# Reading a minibinder's interface with NreC

The starting design is an 85-residue minibinder that lays one edge strand alongside a strand of its target, the oxygen regulatory protein NreC from Amycolatopsis sp. CA-230715.

Target sequence: MLRVVVVDDDASIRSGLERALTAAGDIEVVATATGAKAIDVVALHRPDVVLLDQSGFTVLRELRREAPRTKVAMLTASGGDAVATALRAGAAGVVLTDTAPEQLAQLVRTVAAGGVVLPPRSVRGRRVW

Starting binder: PREVKYMVFKRGDYLVFKMLLDGKPAIVQATSKEERAELVKLAIRHLFGEEAKKYRVVLVMTELESWEPGDPVDESDGEVAILEF

Structure prediction before any mutation:
């Protein structure tokens, strides 16, 4: 059972990702949090993976320092302009927020196993959502 | 030189590439062959750092949707693409 924390300031995104991940059967969302609460929630639950929204690069650096065993994947609506930056900051990858539930579960399993996940790169990206 | 074997699946508007890179899984999503090459090289550099130069990437493609990283690959069924760093 993979243990995941979803960090996003948007409550609808937190709820949607929680439902999508729970449907996989082998993934448990042990908490959701805003960016402001992320460090405390991760310290409490010690998840395998954190999904972290793009406004959380400061949070990413802190998680890498405070919880180095926890893998972090960044969430984005717009695709890969920041992928190299996220990887250099210590993320295991970047995931599109509109990823279909079955694919999202596969990406999380890959991150938990110590792998890397990369989104499509485009000149303009897709529109948000 | 180390070879990288991968599988490709179509998922909507994207091609999803699953591979095993020296025991570590990777999933790369791309919309073109050029984008695929750039993203696979980025993944290898991320996982291996300076050791990435030790890889001559030979991509063997198959369209088996049930394939998982670590499963056998029948190279006669795929196309070979070579990526250089």
């Amino acid at each position: 059972m993979l243990r995941v924390v979803v960090v996003d300031d948007d409550a609808s995104i937190r709820s949607g990702l929680e439902r999508a991940l729970t449907a996989a059967g082998d993934i448990e969302v042990v908490a959701t949090a805003t960016g402001a609460k992320a460090i405390d929630v991760v310290a409490l639950h010690r998840p395998d993976v954190v999904l972290l929204d793009q406004s959380g690069f400061t949070v990413l650096r802190e998680l890498r320092r405070e919880a180095p065993r926890t893998k972090v994947a960044m969430l984005t609506a717009s695709g890969g302009d920041a992928v190299a930056t996220a990887l250099r900051a210590g993320a295991a990858g970047v995931v599109l927020t509109d990823t279909a539930p079955e694919q999202l579960a596969q990406l999380v399993r890959t991150v938990a196993a110590g792998g890397v996940v990369l989104p499509p790169r485009s000149v303009r990206g897709r529109r948000v959502w | 030189p180390r070879e990288v074997k991968y599988m490709v699946f179509k998922r909507g508007d994207y091609l999803v590439f699953k591979m095993l890179l020296d025991g570590k899984p990777a999933i790369v999503q791309a919309t073109s062959k050029e984008e695929r090459a750039e993203l696979v090289k980025l993944a290898i550099r991320h996982l291996f750092g300076e050791e990435a130069k030790k890889y001559r990437v030979v991509l063997v493609m198959t369209e088996l949707e049930s394939w998982e990283p670590g499963d056998p690959v029948d190279e006669s069924d795929g196309e070979v693409a070579i990526l250089e760093f």

Binder residues Pro25, Ile27 and Gln29 form backbone hydrogen bonds with target Val116 and Leu118. Beside them, the binder's first helix covers target Leu87, Val116 and Leu118 and reaches Pro120 and Arg121. All structures and outcomes here are computed, and none has been tested by experiment.

Each design mutates the template, meaning the best binder so far.

## 1. E35D/H46A

Binder Glu35 rests on target Pro120 and Arg121, hydrogen-bonding to the latter's backbone, while binder His46 covers target Leu87 and Val116. Is E35D/H46A likely to make the binder stickier?

No, it is predicted to be less sticky, and no reliable pose emerges. Both side chains shorten, so the helix may lose its reach at both ends.

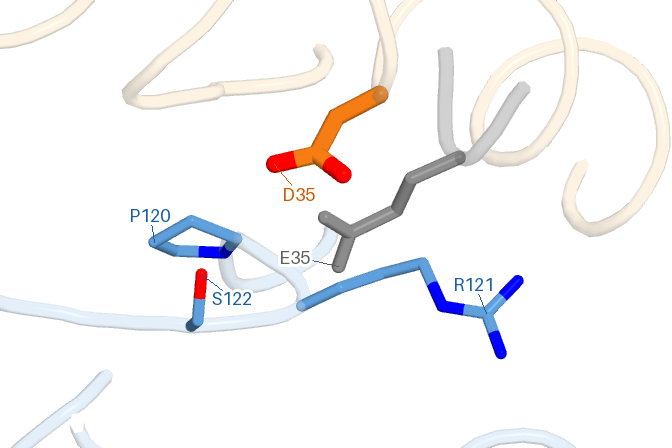
E35D near target Pro120, Arg121 and Ser122, with the old side chain gray, the new one orange and target residues blue. Each close-up shows one of several predicted models, with close polar atoms joined by dashes; the discussion ignores those that don't recur across predictions.

## 2. I27P/E68R

Binder Ile27 pairs with the target strand and lies against target Gln106, Leu107 and Thr110. Binder Glu68 grazes target Gln106. Is I27P/E68R expected to be affinity-enhancing, affinity-reducing or neutral?

Strongly affinity-reducing, by prediction, with no dependable placement. Proline lacks the backbone NH used in strand pairing, which is a plausible cause, though its effect is not isolated.

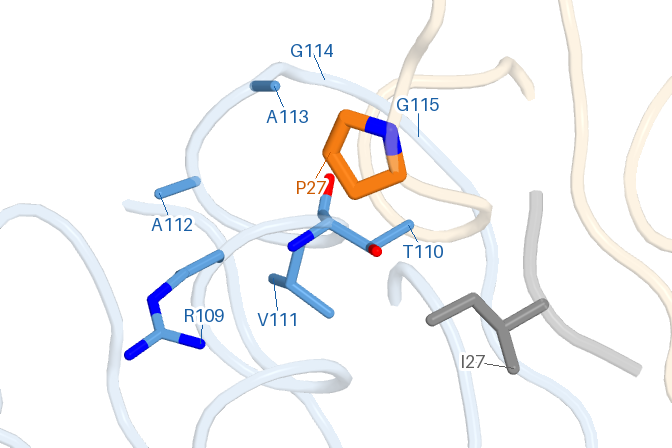
I27P overlaid on the template's pose, near target Thr110 and Gly115.

## 3. A43Q/H46Y

Binder Ala43 brushes target Val116 and Leu118, and binder His46 leans on target Leu87 and Val116. Does A43Q/H46Y make the modelled binder stickier?

No, it is modelled as far less sticky, and its position is uncertain. Two larger side chains may crowd the space between helix and target.

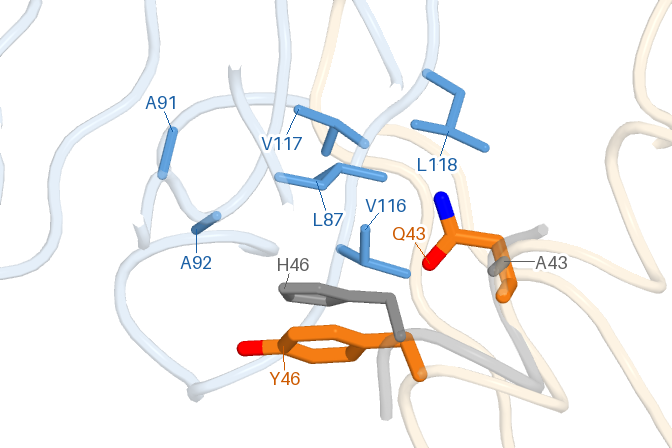
A43Q/H46Y overlaid on the template's pose, near target Leu87, Val116 and Leu118.

## 4. V16I/L42K

Binder Val16 contacts target Gln103, and binder Leu42 sits on target Leu87 and Leu118. Is V16I/L42K likely to tighten binding?

No, predicted binding is much weaker, without a trustworthy pose. Lysine probably pays for bringing a charge against two leucines, although V16I may contribute.

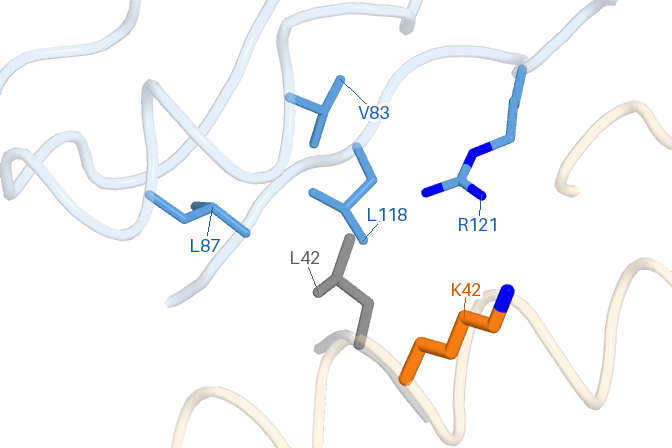
L42K overlaid on the template's pose, near target Val83, Leu87 and Leu118.

## 5. E51A/S66Y

Neither Glu51, in the binder's second helix, nor Ser66, in one of its loops, touches the target consistently. Should E51A/S66Y be classed as affinity-enhancing, affinity-reducing or neutral?

Affinity-enhancing, by a large predicted margin, and both mutations enter the template. Neither new residue makes steady contact, so the contacts do not explain the gain.

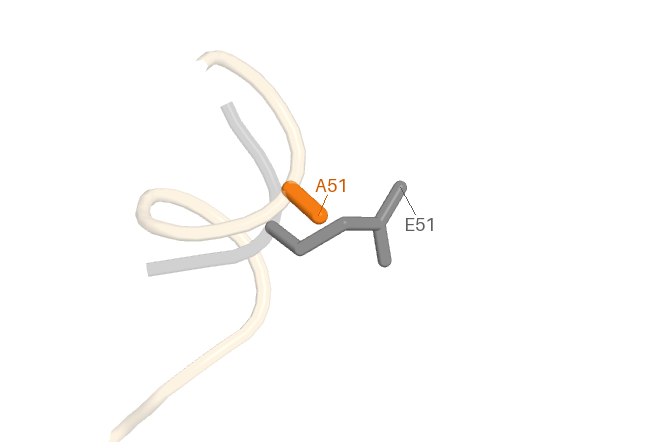
E51A, with no target residue close enough to draw.

## 6. T31V/M61F

Binder Thr31, in a loop, skims target Pro120 and Ser122. Met61, in the binder's fourth strand, has no lasting target contact. Does T31V/M61F make this binder stickier?

No, it is predicted to be far less sticky and cannot be placed reliably. Valine swaps threonine's hydroxyl for a methyl, perhaps removing a polar group the loop needs.

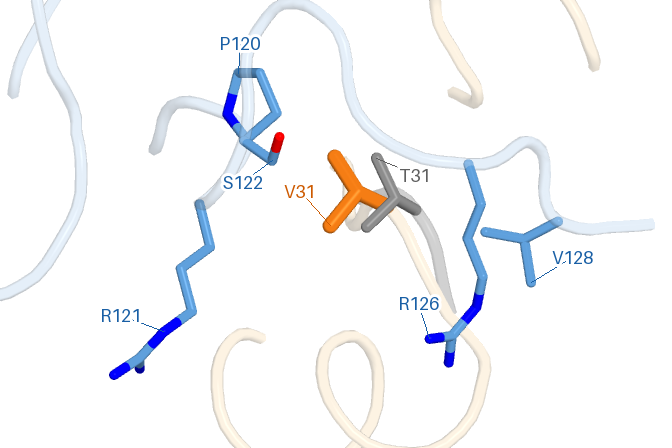
T31V overlaid on the template's pose, near target Pro120, Arg121 and Ser122.

## 7. T31V/T62S

Binder Thr31 lightly touches target Pro120 and Ser122, while binder loop residue Thr62 makes no regular contact. Is T31V/T62S likely to give a stickier binder?

No, a far less sticky one is predicted, again with an uncertain pose. A second loss with a different partner points toward T31V, without isolating it.

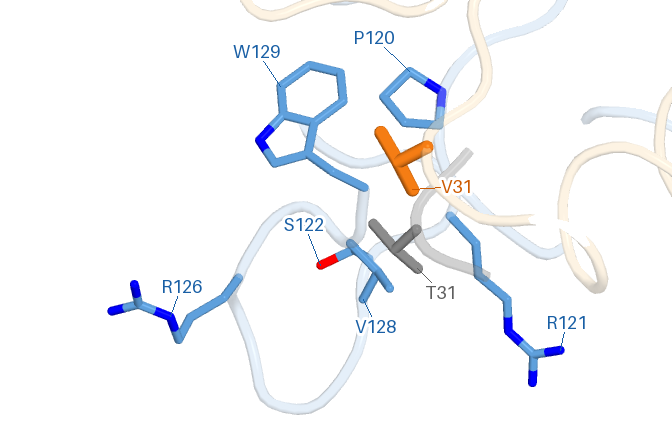
T31V near target Pro120, Ser122 and Trp129.

## 8. T31I/E79W

Binder loop residue Glu79 has no stable target contact, and binder Thr31 just reaches target Pro120 and Ser122. Would T31I/E79W enhance affinity, reduce it or leave it alone?

Computed affinity falls sharply, and no convincing pose remains. Both nonpolar replacements for Thr31 accompany losses, suggesting that its hydroxyl matters.

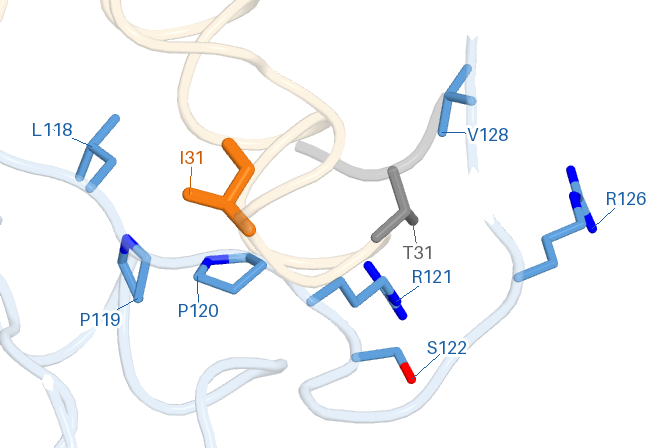
T31I overlaid on the template's pose, near target Pro120, Arg121 and Ser122.

## 9. A26R/I27M

On the binder's edge strand, Ala26 grazes target Thr110 and Val116, and Ile27 fits against target Gln106, Leu107 and Thr110. Does A26R/I27M make the binder stickier?

No, it is computed to be much less sticky, with its placement unresolved. Methionine lacks the beta-branching that favors strands, and arginine adds bulk and charge. Either could disturb the pairing.

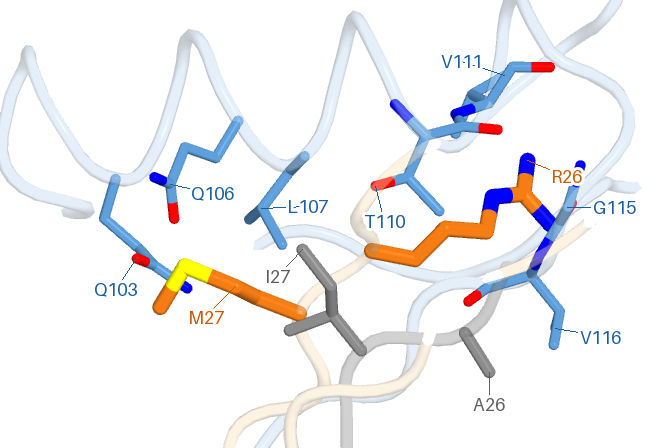
A26R/I27M overlaid on the template's pose, near target Leu107, Thr110 and Val116.

## 10. Q29L/L42I

Binder Gln29 bonds to the backbone of target Leu118 through both backbone and side chain, and touches target Pro119 and Pro120. Binder Leu42 covers target Leu87 and Leu118. Is Q29L/L42I likely to strengthen binding?

No, binding is predicted to weaken greatly, leaving no reliable pose. Leucine cannot make glutamine's side-chain hydrogen bond, and isoleucine may fit the helix less well.

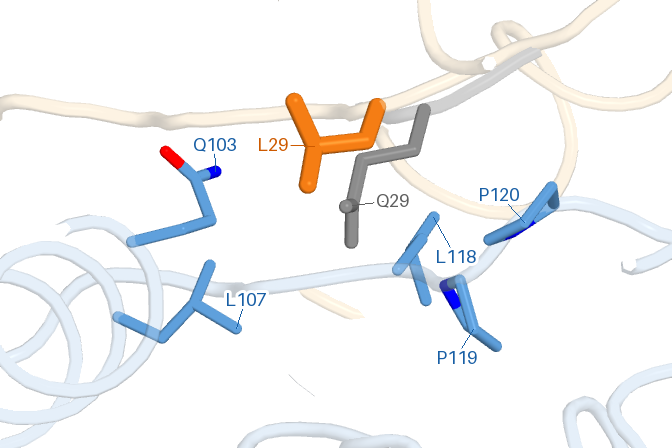
Q29L overlaid on the template's pose, near target Leu118, Pro119 and Pro120.

## 11. R36M/M61F

Arg36, in the binder's first helix, and binder Met61 both lack steady target contacts. Is R36M/M61F affinity-enhancing, affinity-reducing or neutral in the model?

Strongly affinity-enhancing in the model, so this design becomes the template. Neither new residue engages the target steadily. Binder Val16 even loses target Gln103, and binder Gln29 loses target Pro119 and its side-chain bond to target Leu118. The contacts leave the gain unexplained, but M61F is evidently tolerable here, adding to the suspicion of T31V in design 6.

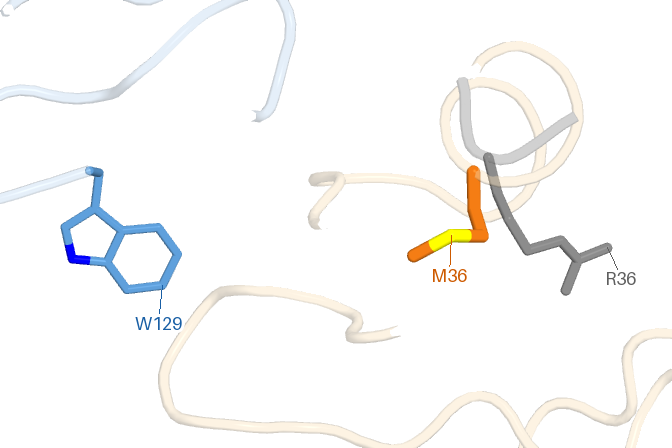
R36M with target Trp129.

## 12. I27V/E68R

Binder Ile27 still meets target Gln106, Leu107 and Thr110, while binder Glu68 now has no consistent contact. Does I27V/E68R make this binder stickier?

No, it is predicted to be less sticky. Val27 keeps the backbone bonds and most of the packing but loses target Gln106, and Arg68 gains no steady partner. The shorter valine probably fills the site less well, though E68R could share responsibility.

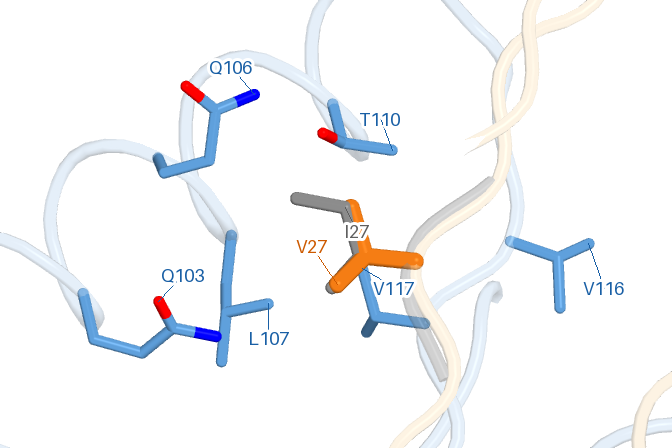
I27V near target Gln106, Leu107 and Thr110.

## 13. R11H/Q29N

Binder Arg11 brushes target Gln103, and binder Gln29 pairs with target Leu118. Is R11H/Q29N likely to make the binder stickier?

No, predicted binding is about unchanged, and the template stays. Both new residues touch target Trp129, and Asn29 keeps the backbone bond while meeting target Pro120. Binder Asp13 gains a salt bridge to target Arg126, but binder Leu42 loses target Leu118. These changes may cancel.

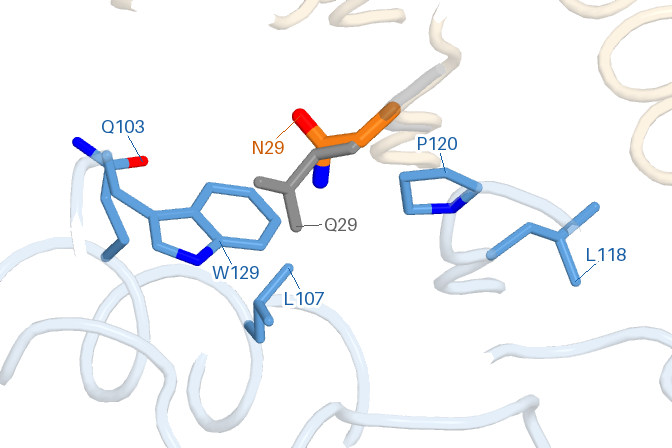
Q29N near target Leu118, Pro120 and Trp129.

## 14. L39Q/A51E

Binder Leu39 lies on target Leu118, and binder Ala51 has no regular contact. Should L39Q/A51E raise affinity, lower it or be neutral?

It is predicted to be roughly neutral, so the template is kept. Gln39 only skims target Leu118, Pro119 and Arg121, and binder Glu35 loses target Pro120. Position 39 may be peripheral enough to accept a polar residue. Restoring Glu51 at no apparent cost hints that S66Y matters more in design 5, without proving it.

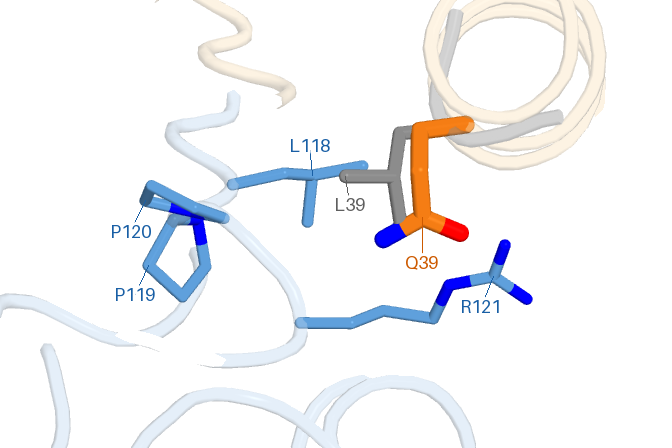
L39Q near target Leu118, Pro119 and Arg121.

## 15. D13E/A30N

Binder Asp13 rests against target Arg124, and binder Ala30 grazes target Pro120. Does D13E/A30N give a stickier binder?

No, a less sticky one is predicted. Glu13 loses target Arg124, and Asn30 only brushes target Pro119 through Arg121. Binder Ala26 gains target Val116, but binder Glu35 loses its packing on target Pro120 and Arg121 along with its hydrogen bond. The larger Asn30 may be displacing it.

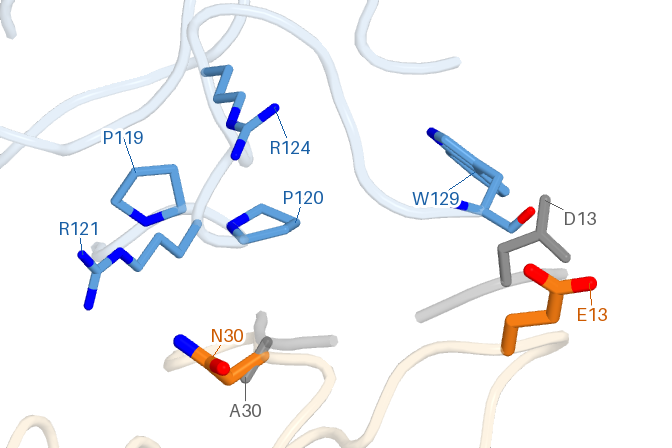
D13E/A30N near target Pro120, Arg121 and Arg124.

## 16. Y14S/A43V

Binder Tyr14 lies against target Pro120, and binder Ala43 against target Val116. Is Y14S/A43V expected to enhance affinity, reduce it or be neutral?

Predicted affinity is reduced. Ser14 scarcely reaches target Pro120, while Val43 touches target Val116 and Leu118. Binder Gln29 gains target Pro119, and binder Glu35 trades target Pro120 for a salt bridge with target Arg121. Binder Leu42 and His46 lose target Leu118 and Val116, respectively. Removing an aromatic ring from a proline, or nudging the helix with valine, could explain the decline.

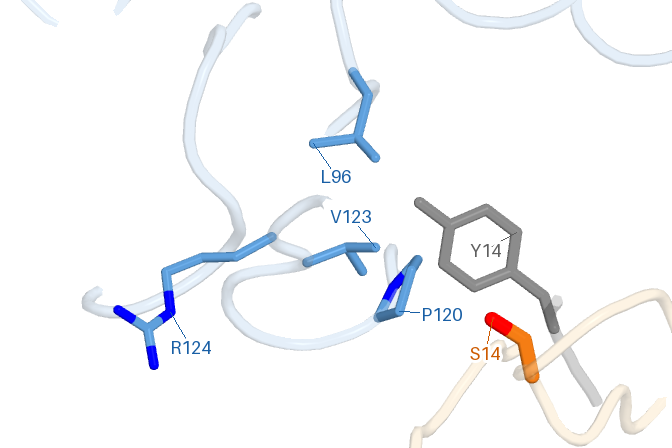
Y14S near target Pro120, Val123 and Arg124.

## What NreC wants from a binder

The best overall is design 11, which carries R36M/E51A/M61F/S66Y. It is predicted to bind far better than the start, with a confidently modelled interface that includes a salt bridge from binder Glu38 to target Arg121.

Final binder: PREVKYMVFKRGDYLVFKMLLDGKPAIVQATSKEEMAELVKLAIRHLFGEAAKKYRVVLVFTELEYWEPGDPVDESDGEVAILEF

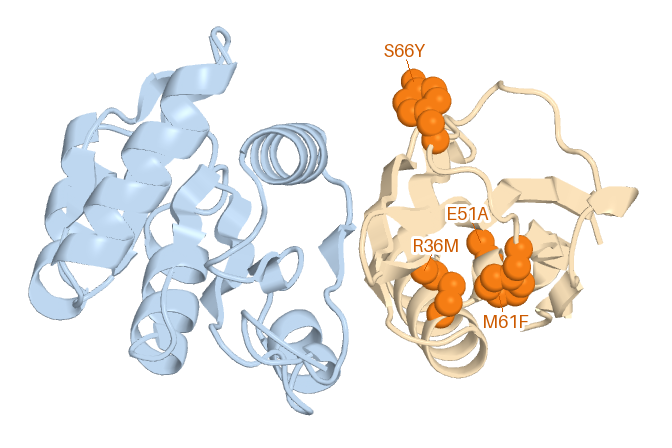
The final complex, with the target pale blue, the binder pale orange and side chains that differ from the start as orange spheres.

The predictions favor a binder strand paired with target Val116 and Leu118 through positions 25, 27 and 29. Isoleucine fares best at 27, and a polar amide, glutamine or asparagine, suits 29. They also favor a helix that covers the target's nonpolar Leu87, Val116 and Leu118 patch with Leu42, a small Ala43, His46 and Leu47, while position 39 tolerates glutamine. At the target's Pro120 and Arg121 loop, they favor keeping the binder's aromatic Tyr14, polar Thr31 and long, acidic Glu35.

Because mutations come in pairs, the cautions are inferences: avoid proline at binder position 27, charge at 42, added bulk at 30 or 43, and nonpolar replacements at 31. Both large predicted gains arise at positions without steady target contact, so those deserve exploring while the interface residues are kept.